A nanobody against a YdhG-like domain

A tyrosine sat on a loop of the target, a YdhG-like domain-containing protein, offering an aromatic ring to pack against and a hydroxyl and backbone for hydrogen bonds. The binder facing it was a 124-residue nanobody. All structures and binding outcomes here came from prediction, with nothing measured.

Target sequence: MGTIDDYLGGLDDHDRAAIERVYAIARELVPEAEQGTSYGMPALIYHGKPLLSVMRTKKHIGVYPFGQDAVTAAAPLLDGFDHDKGTIRFQPNTPLPDDTIAAFVLFRRDQIG

Starting nanobody: QVQLQESGGGLEQAGDSLRLSCAASGLTFSFGVMGWFRQAPGKEREFVAYINLEFGIPYYTNSVKGRFTISRDNAKNTVYLQMNSLKPEDTAVYYCARDTAGKEEIYESDYDYWGQGTQVTVSS

Predicted complex (target, then binder):
């Protein structure tokens, strides 16, 4: 069992579905990515480096593409979504668009190399 | 602009406890980790512990696990290192550090910002 799978198993259905969707898109874009841990969080690992973590907080779902450069690269596609230096935030009822997810995932993949 | 300031170092006897603090300014607590490194005389600086700032998830090097506890206070932008059951080999300058780069978290090259250090001395 993977770290992400274990984490998802503890979520309610609404949060699980929203988070699974982001990971599904990321895994389609980067099929070599494996489940692991980074910063103590379950995460997708690509070539030994963290690619993406997506987790429920008290107030929102947090998306952690591992660095401000990936958030900056996606910023033109983040209108209407709260974000800062290393975090993108959304609510399960207002999911991130596929193109937005692709932007920060592919940027981070290329950054890793 | 980002500043990290350690405090709380001192001279203790083996078996005693000490609490270090690291106050951050010019930086909000957001994604990333804050951690502690230490440098004993004549040795390279080594990783001690970090804490994930968003979720409060700690990680420790093996030699301090069970004795040291890292914690955070986001309202004060401060991270603490509670050091229990101190040993003479814990004698070192302790440095607070902040990682925003998203790398492996346990190497000093992974951290962008550093404090000036605080001396901890443990006598037998």
């Amino acid at each position: 069992m993977g770290t992400i799978d274990d984490y998802l198993g503890g979520l309610d259905d609404h949060d699980r579905a929203a988070i699974e969707r982001v990971y599904a898109i990321a895994r389609e874009l980067v099929p070599e990515a494996e489940q692991g841990t980074s910063y103590g969080m379950p995460a997708l690992i690509y070539h030994g480096k963290p690619l993406l973590s997506v987790m429920r907080t008290k107030k929102h779902i947090g998306v952690y593409p591992f660095g401000q450069d990936a958030v900056t690269a996606a910023a033109p596609l983040l209108d209407g979504f709260d974000h800062d230096k290393g975090t993108i935030r959304f609510q399960p009822n207002t999911p991130l668009p596929d193109d937005t997810i692709a932007a920060f995932v592919l940027f981070r993949r290329d950054q890793i190399g | 602009q980002v500043q990290l300031q350690e405090s709380g170092g001192g001279l203790e006897q083996a078996g005693d406890s000490l609490r270090l603090s690291c106050a951050a300014s010019g930086l909000t607590f957001s994604f990333g980790v804050m951690g502690w490194f230490r440098q004993a005389p004549g040795k390279e600086r080594e990783f001690v512990a970090y804490i994930n700032l968003e979720f409060g998830i700690p990680y420790y090097t093996n030699s301090v696990k069970g004795r040291f506890t890292i914690s955070r206070d986001n309202a004060k932008n401060t991270v603490y290192l509670q050091m229990n059951s101190l040993k003479p080999e814990d004698t070192a300058v302790y440095y607070c550090a902040r990682d925003t780069a998203g790398k492996e978290e346990i190497y000093e090259s992974d951290y962008d910002y550093w404090g000036q250090g605080t001396q901890v001395t443990v006598s037998s």

Numbering runs sequentially along each chain rather than by an antibody scheme. The tyrosine was target Y39. Binder F31, V33, Y50 and E105 packed around it, while binder N52, D99, G102 and E105 hydrogen-bonded to it. Beside it, target M41, M55, Y64 and F66 formed a largely hydrophobic patch. Each variant was built on the best design so far, the incumbent, and compared with it.

Predicted affinity following F to R at position 31 turned out lower. This CDR1 phenylalanine had lain against target Y39, M41, Y64, F66 and G86, and with arginine no reliable complex emerged. A flexible, charged side chain was probably a poor replacement for a ring among aromatics and methionine.

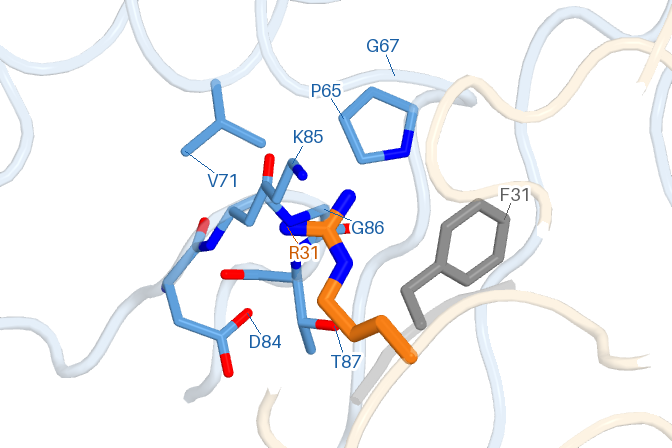
F to R at position 31, overlaid on the earlier pose near target G67 and D84 to T87, with the old side chain gray, the new one orange and target residues blue. Dashes in these pictures mark polar contacts in a single prediction; the text goes by what most predictions agree on, which may be fewer bonds.

Given N to Y at position 52 and I to L at position 57, the binder was expected to bind worse. In CDR2, N52 had hydrogen-bonded to the backbone of target Y39, and I57 had rested on target G40. The variant had no dependable placement. Tyrosine may have been too large so near the target backbone, though the leucine could also have contributed.

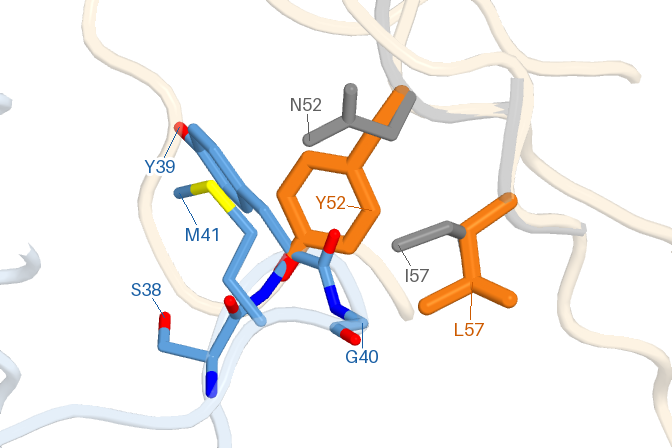
N to Y at position 52 and I to L at position 57, overlaid on the earlier pose beside target S38 to M41.

With S to E at position 30, modelled engagement faded. The CDR1 serine had only grazed target D84, and the glutamate left the pose uncertain. A longer acidic side chain may have sat badly near that aspartate, but so light a contact explained little.

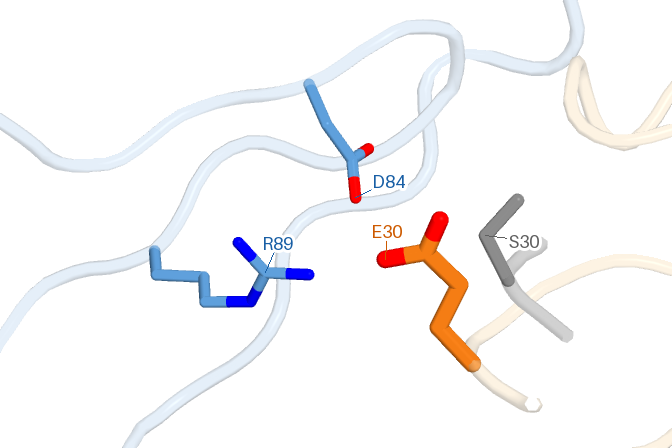
S to E at position 30, with target D84 and R89.

Computed affinity following F to I at position 31 and V to I at position 33 was lower. Both original residues had packed on target Y39, and the variant could not be placed with confidence. Since it stayed hydrophobic, shape probably mattered: isoleucine lacked the flat face of binder F31, or crowded position 33, or both.

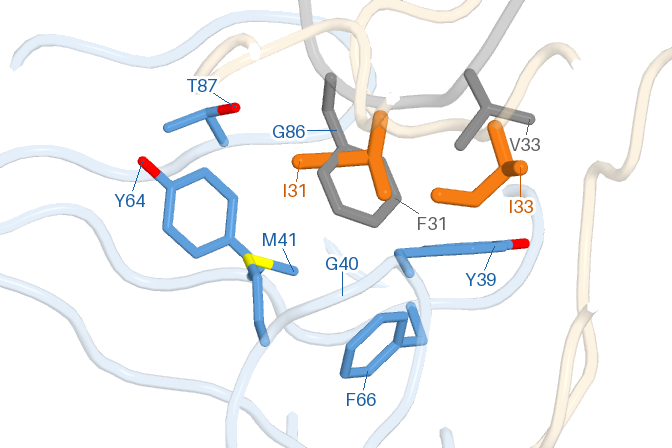
F to I at position 31 and V to I at position 33, with target Y39, M41, Y64 and F66.

Given F to E at position 55, the nanobody was predicted to bind worse. This CDR2 ring had covered target M41, M55, T57 and Y64, and no convincing pose survived its replacement. A carboxylate there would presumably have shed water without finding a compensating charge.

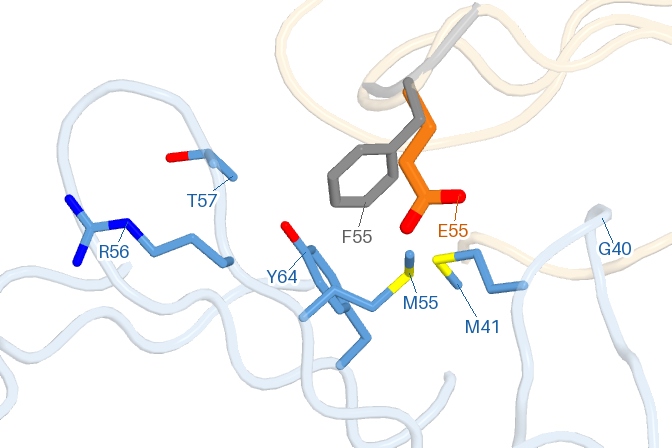
F to E at position 55, overlaid on the earlier pose near target M41, M55, T57 and Y64.

With F to E at position 29 and A to S at position 101, predicted engagement intensified. Binder F29 had made no lasting contact, whereas E29 packed against target K85, a plausible neighbour for an acid, although no salt bridge appeared. In CDR3, the alanine had brushed target Y39 and F66, and the serine brushed Y39, G67 and Q68. Binder D99 also gained packing on target Y39. Neither substitution could be credited alone, and both passed into the new incumbent.

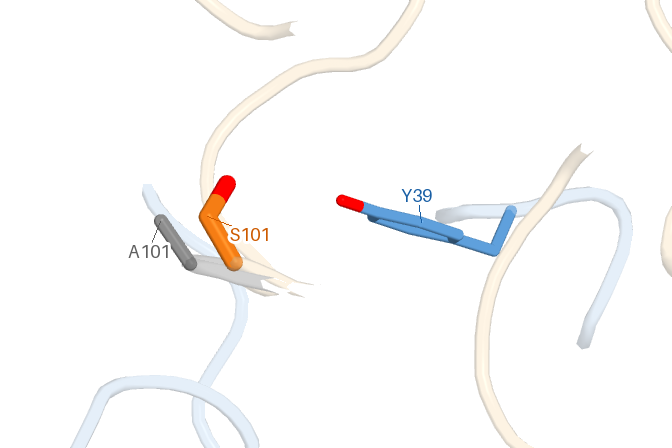
A to S at position 101, with target Y39.

Predicted affinity following Y to R at position 50 and S to N at position 101 fell sharply. Binder Y50 had packed on target Y39 and hydrogen-bonded to the backbone of target G40, while S101 was peripheral. The model found no settled complex, and losing the double role of Y50 seemed the likelier cause.

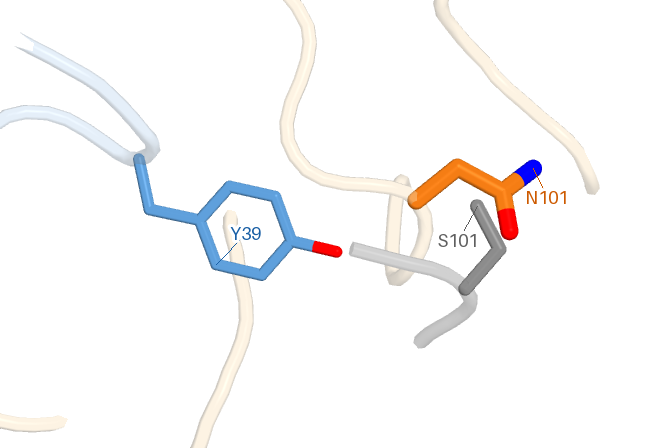
S to N at position 101, with target Y39.

Given F to D at position 55 and G to K at position 102, the binder was expected to bind far worse, and its position became uncertain. An acid again replaced the ring on the hydrophobic patch. Binder G102 had hydrogen-bonded to target Y39 through its backbone, a close approach that might not have accommodated lysine. Either change could have sufficed.

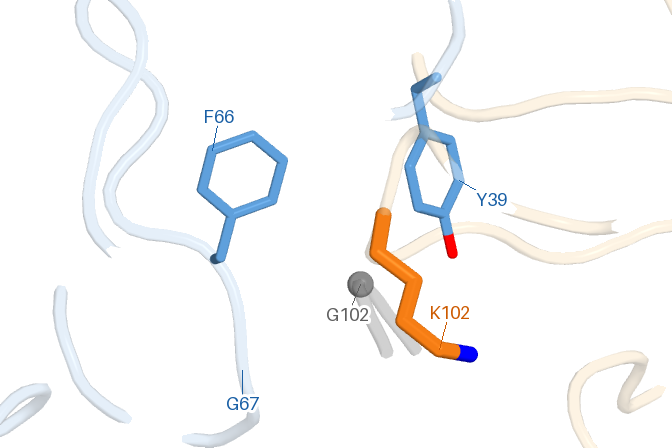
G to K at position 102, overlaid on the earlier pose near target Y39, F66 and G67.

With E to N at position 29 and D to T at position 99, modelled engagement faded greatly. Binder E29 had leaned on target K85, and D99 had both packed on and hydrogen-bonded to target Y39. No trustworthy pose remained. Threonine may have been a weaker hydrogen-bond partner than the carboxylate, but the two effects were inseparable.

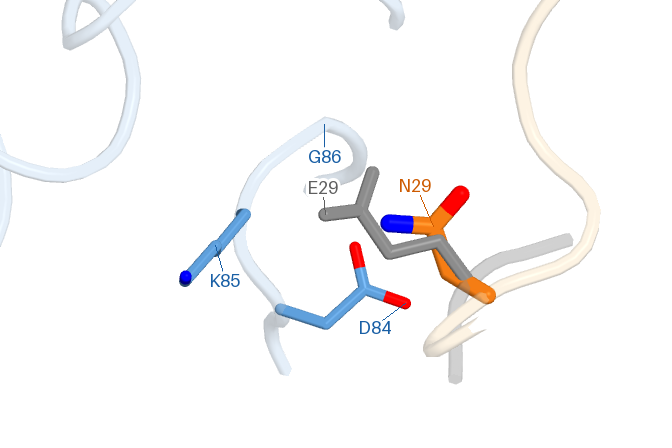
E to N at position 29, with target D84, K85 and G86.

Computed affinity following Y to I at position 50 and D to S at position 99 was much lower. Both original residues had held target Y39, and the variant had no well-defined binding mode. Isoleucine could not supply the side-chain hydrogen bond to target G40, and serine perhaps fell short of the tyrosine.

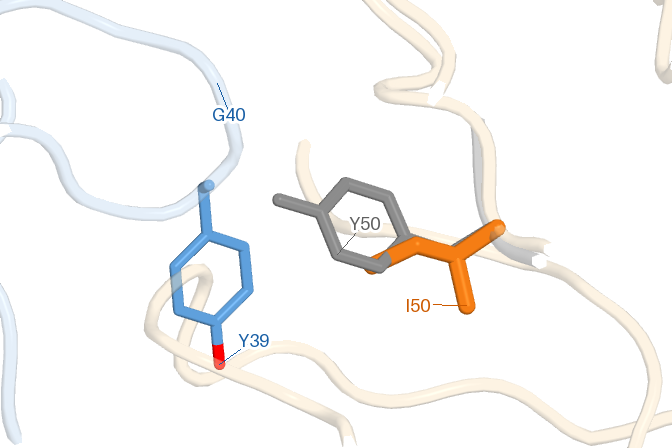
Y to I at position 50, overlaid on the earlier pose beside target Y39 and G40.

Given K to V at position 103, the nanobody was predicted to bind far worse. The CDR3 lysine had only skimmed target Y39 and P50, so its contacts did not explain why the complex became unresolved. A branched, nonpolar residue may have disfavoured the shape of the loop.

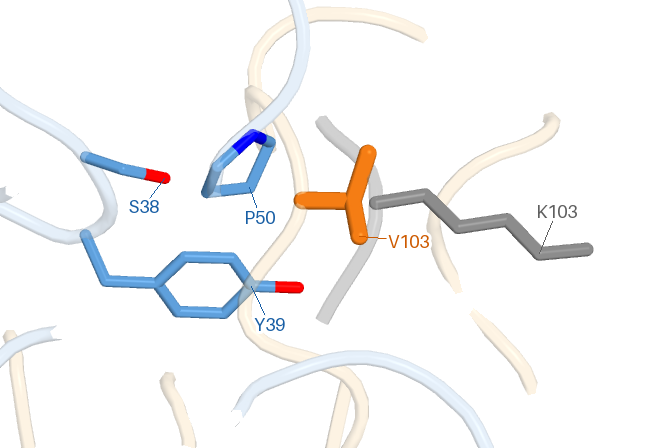
K to V at position 103, overlaid on the earlier pose near target S38, Y39 and P50.

With S to N at position 30 and S to V at position 101, predicted engagement weakened. Binder S30 had lightly touched target D84, T87 and R89, and S101 had done likewise at target Y39, G67 and Q68. The variant lacked a credible pose. Both replacements were larger, but these slight contacts gave no firm explanation.

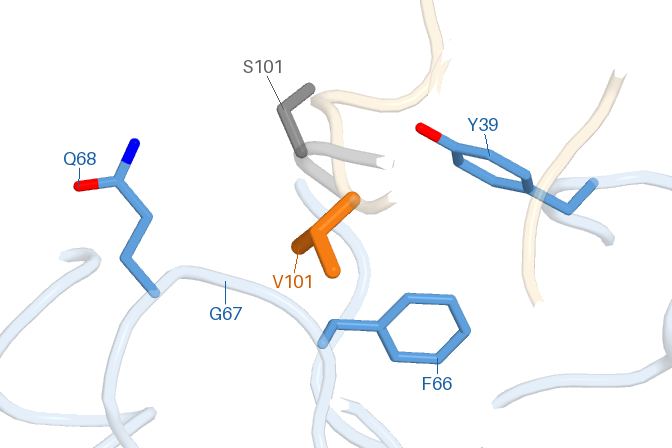
S to V at position 101, overlaid on the earlier pose near target Y39 and F66 to Q68.

Modelled affinity following N to W at position 52 and D to V at position 99 dropped steeply. Two side chains that had hydrogen-bonded to target Y39 became hydrophobic, and the binder could no longer be reliably positioned. This fitted a need for compact polar partners there, without showing which mattered more.

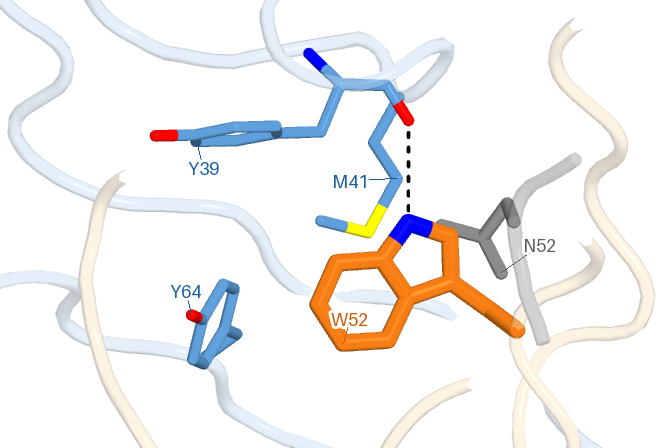
N to W at position 52, with target Y39, M41 and Y64.

Given K to N at position 103 and E to P at position 105, the binder was expected to bind better. Where the lysine had made only glancing contact, N103 hydrogen-bonded to target Y39 through its backbone. P105 kept the packing on that tyrosine but gave up the glutamate's hydrogen bond to its backbone. Proline may have stiffened CDR3 usefully, though neither change was tested alone. Binder E29 came close to the like-charged target D84, yet the pair improved matters overall and entered the incumbent.

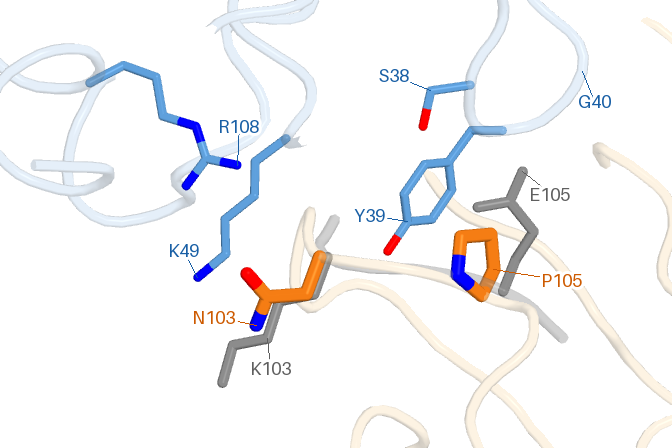
K to N at position 103 and E to P at position 105, with target S38, Y39, G40, K49 and R108.

With D to G at position 112, predicted engagement intensified greatly. Neither residue at this CDR3 position made sustained contact with the target, so the effect was presumably indirect, perhaps by letting the loop settle differently. Binder G102 gained a backbone-to-backbone hydrogen bond with target G67, Y50 bonded to the backbone of target G40, and E29 packed on target K85, clear of D84. Binder F31 lost its packing on target G86, as did D99 on target Y39. This variant became the incumbent.

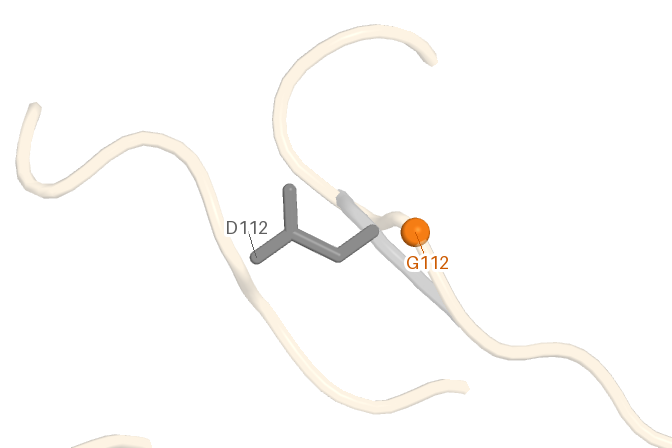
D to G at position 112, with no target residue near enough to be drawn.

Computed affinity following G to M at position 32 was far lower. The CDR1 glycine had just touched target Y39, and methionine made no persistent contact. Binder F31 regained target G86, and E29 again approached target D84, suggesting that the added side chain had shifted CDR1.

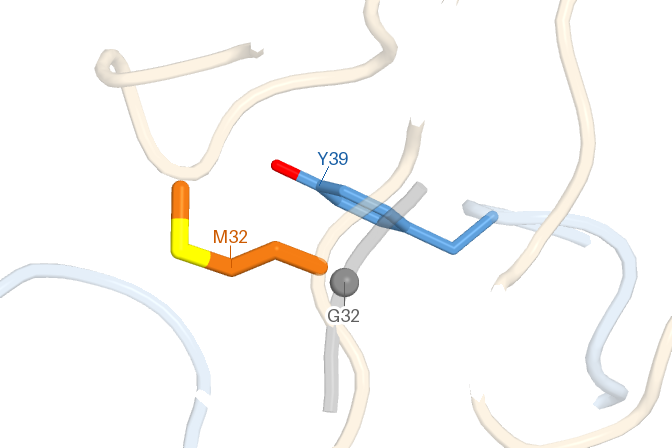
G to M at position 32, with target Y39.

Given E to F at position 29 and N to K at position 103, both reversions, the nanobody was predicted to bind far worse. Phenylalanine lost the contact with target K85. Lysine kept the backbone hydrogen bond to target Y39 but lost the bond N103 had by then formed with target R108, a residue it might instead have repelled. The bonds from binder S30 to target R89 and binder G102 to target G67 also disappeared, while F31 regained target G86. The loss could not be assigned to either reversion.

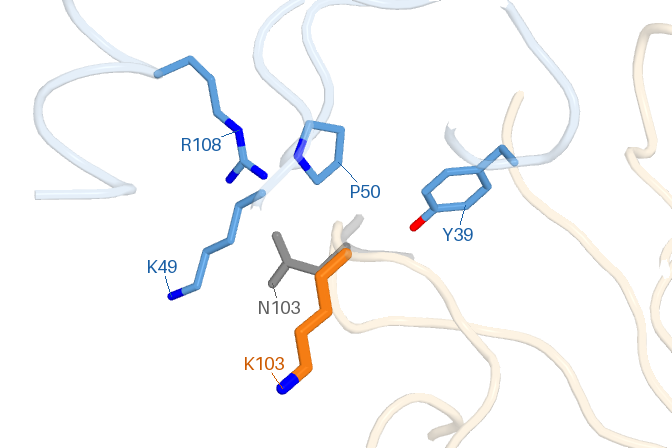
N to K at position 103, with target Y39, K49, P50 and R108.

With S to D at position 30, modelled engagement remained about steady. The serine's hydrogen bond to target R89 became a salt bridge, and binder D99 regained packing on target Y39. The new carboxylate also lay near target D84, however, so attraction and repulsion may have cancelled. The incumbent stayed.

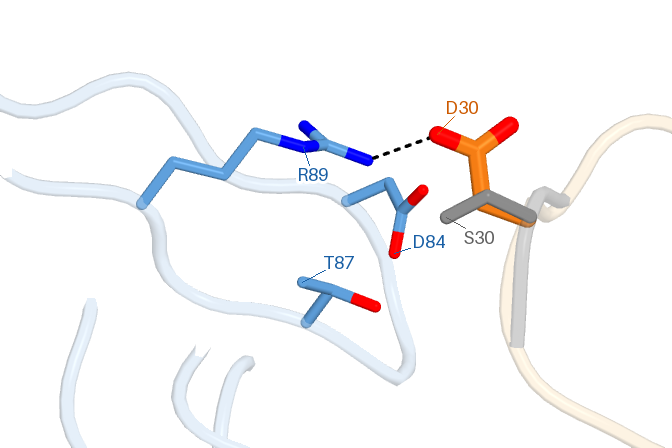
S to D at position 30, with target D84, T87 and R89.

The best design was therefore the variant that introduced G112, carrying E29, S101, N103 and P105 as well. It had a confidently modelled interface and was predicted to bind far better than the start.

Final nanobody: QVQLQESGGGLEQAGDSLRLSCAASGLTESFGVMGWFRQAPGKEREFVAYINLEFGIPYYTNSVKGRFTISRDNAKNTVYLQMNSLKPEDTAVYYCARDTSGNEPIYESDYGYWGQGTQVTVSS

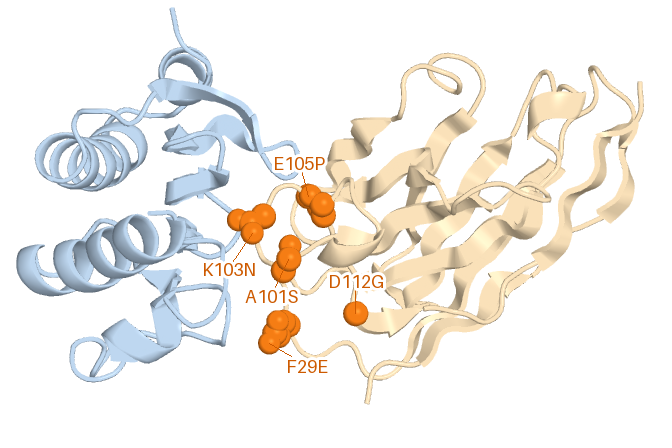
The whole final complex, with the target pale blue, the binder pale orange and the side chains that differ from the start as orange spheres.

The predictions favored a binder that enclosed target Y39, with packing from binder F31, V33, Y50 and P105 and hydrogen bonds from Y50, N52, D99, E104 and the backbone of G102 and N103. They favored aromatic rings at binder positions 31 and 55 over the patch around target M41 and Y64. At the rim, the best design placed binder E29 against target K85, S30 against R89 and N103 against R108, with the CDR3 backbone bonded to target G67 and Q68, although several of these preferences rested on paired substitutions. Glycine was favored at binder position 32 and, away from the contact surface, at 112. The things to avoid were charge on the hydrophobic patch, valine at 103, and probably bulk at 52 and 102, loss of the aspartate at 99, and acids crowding target D84.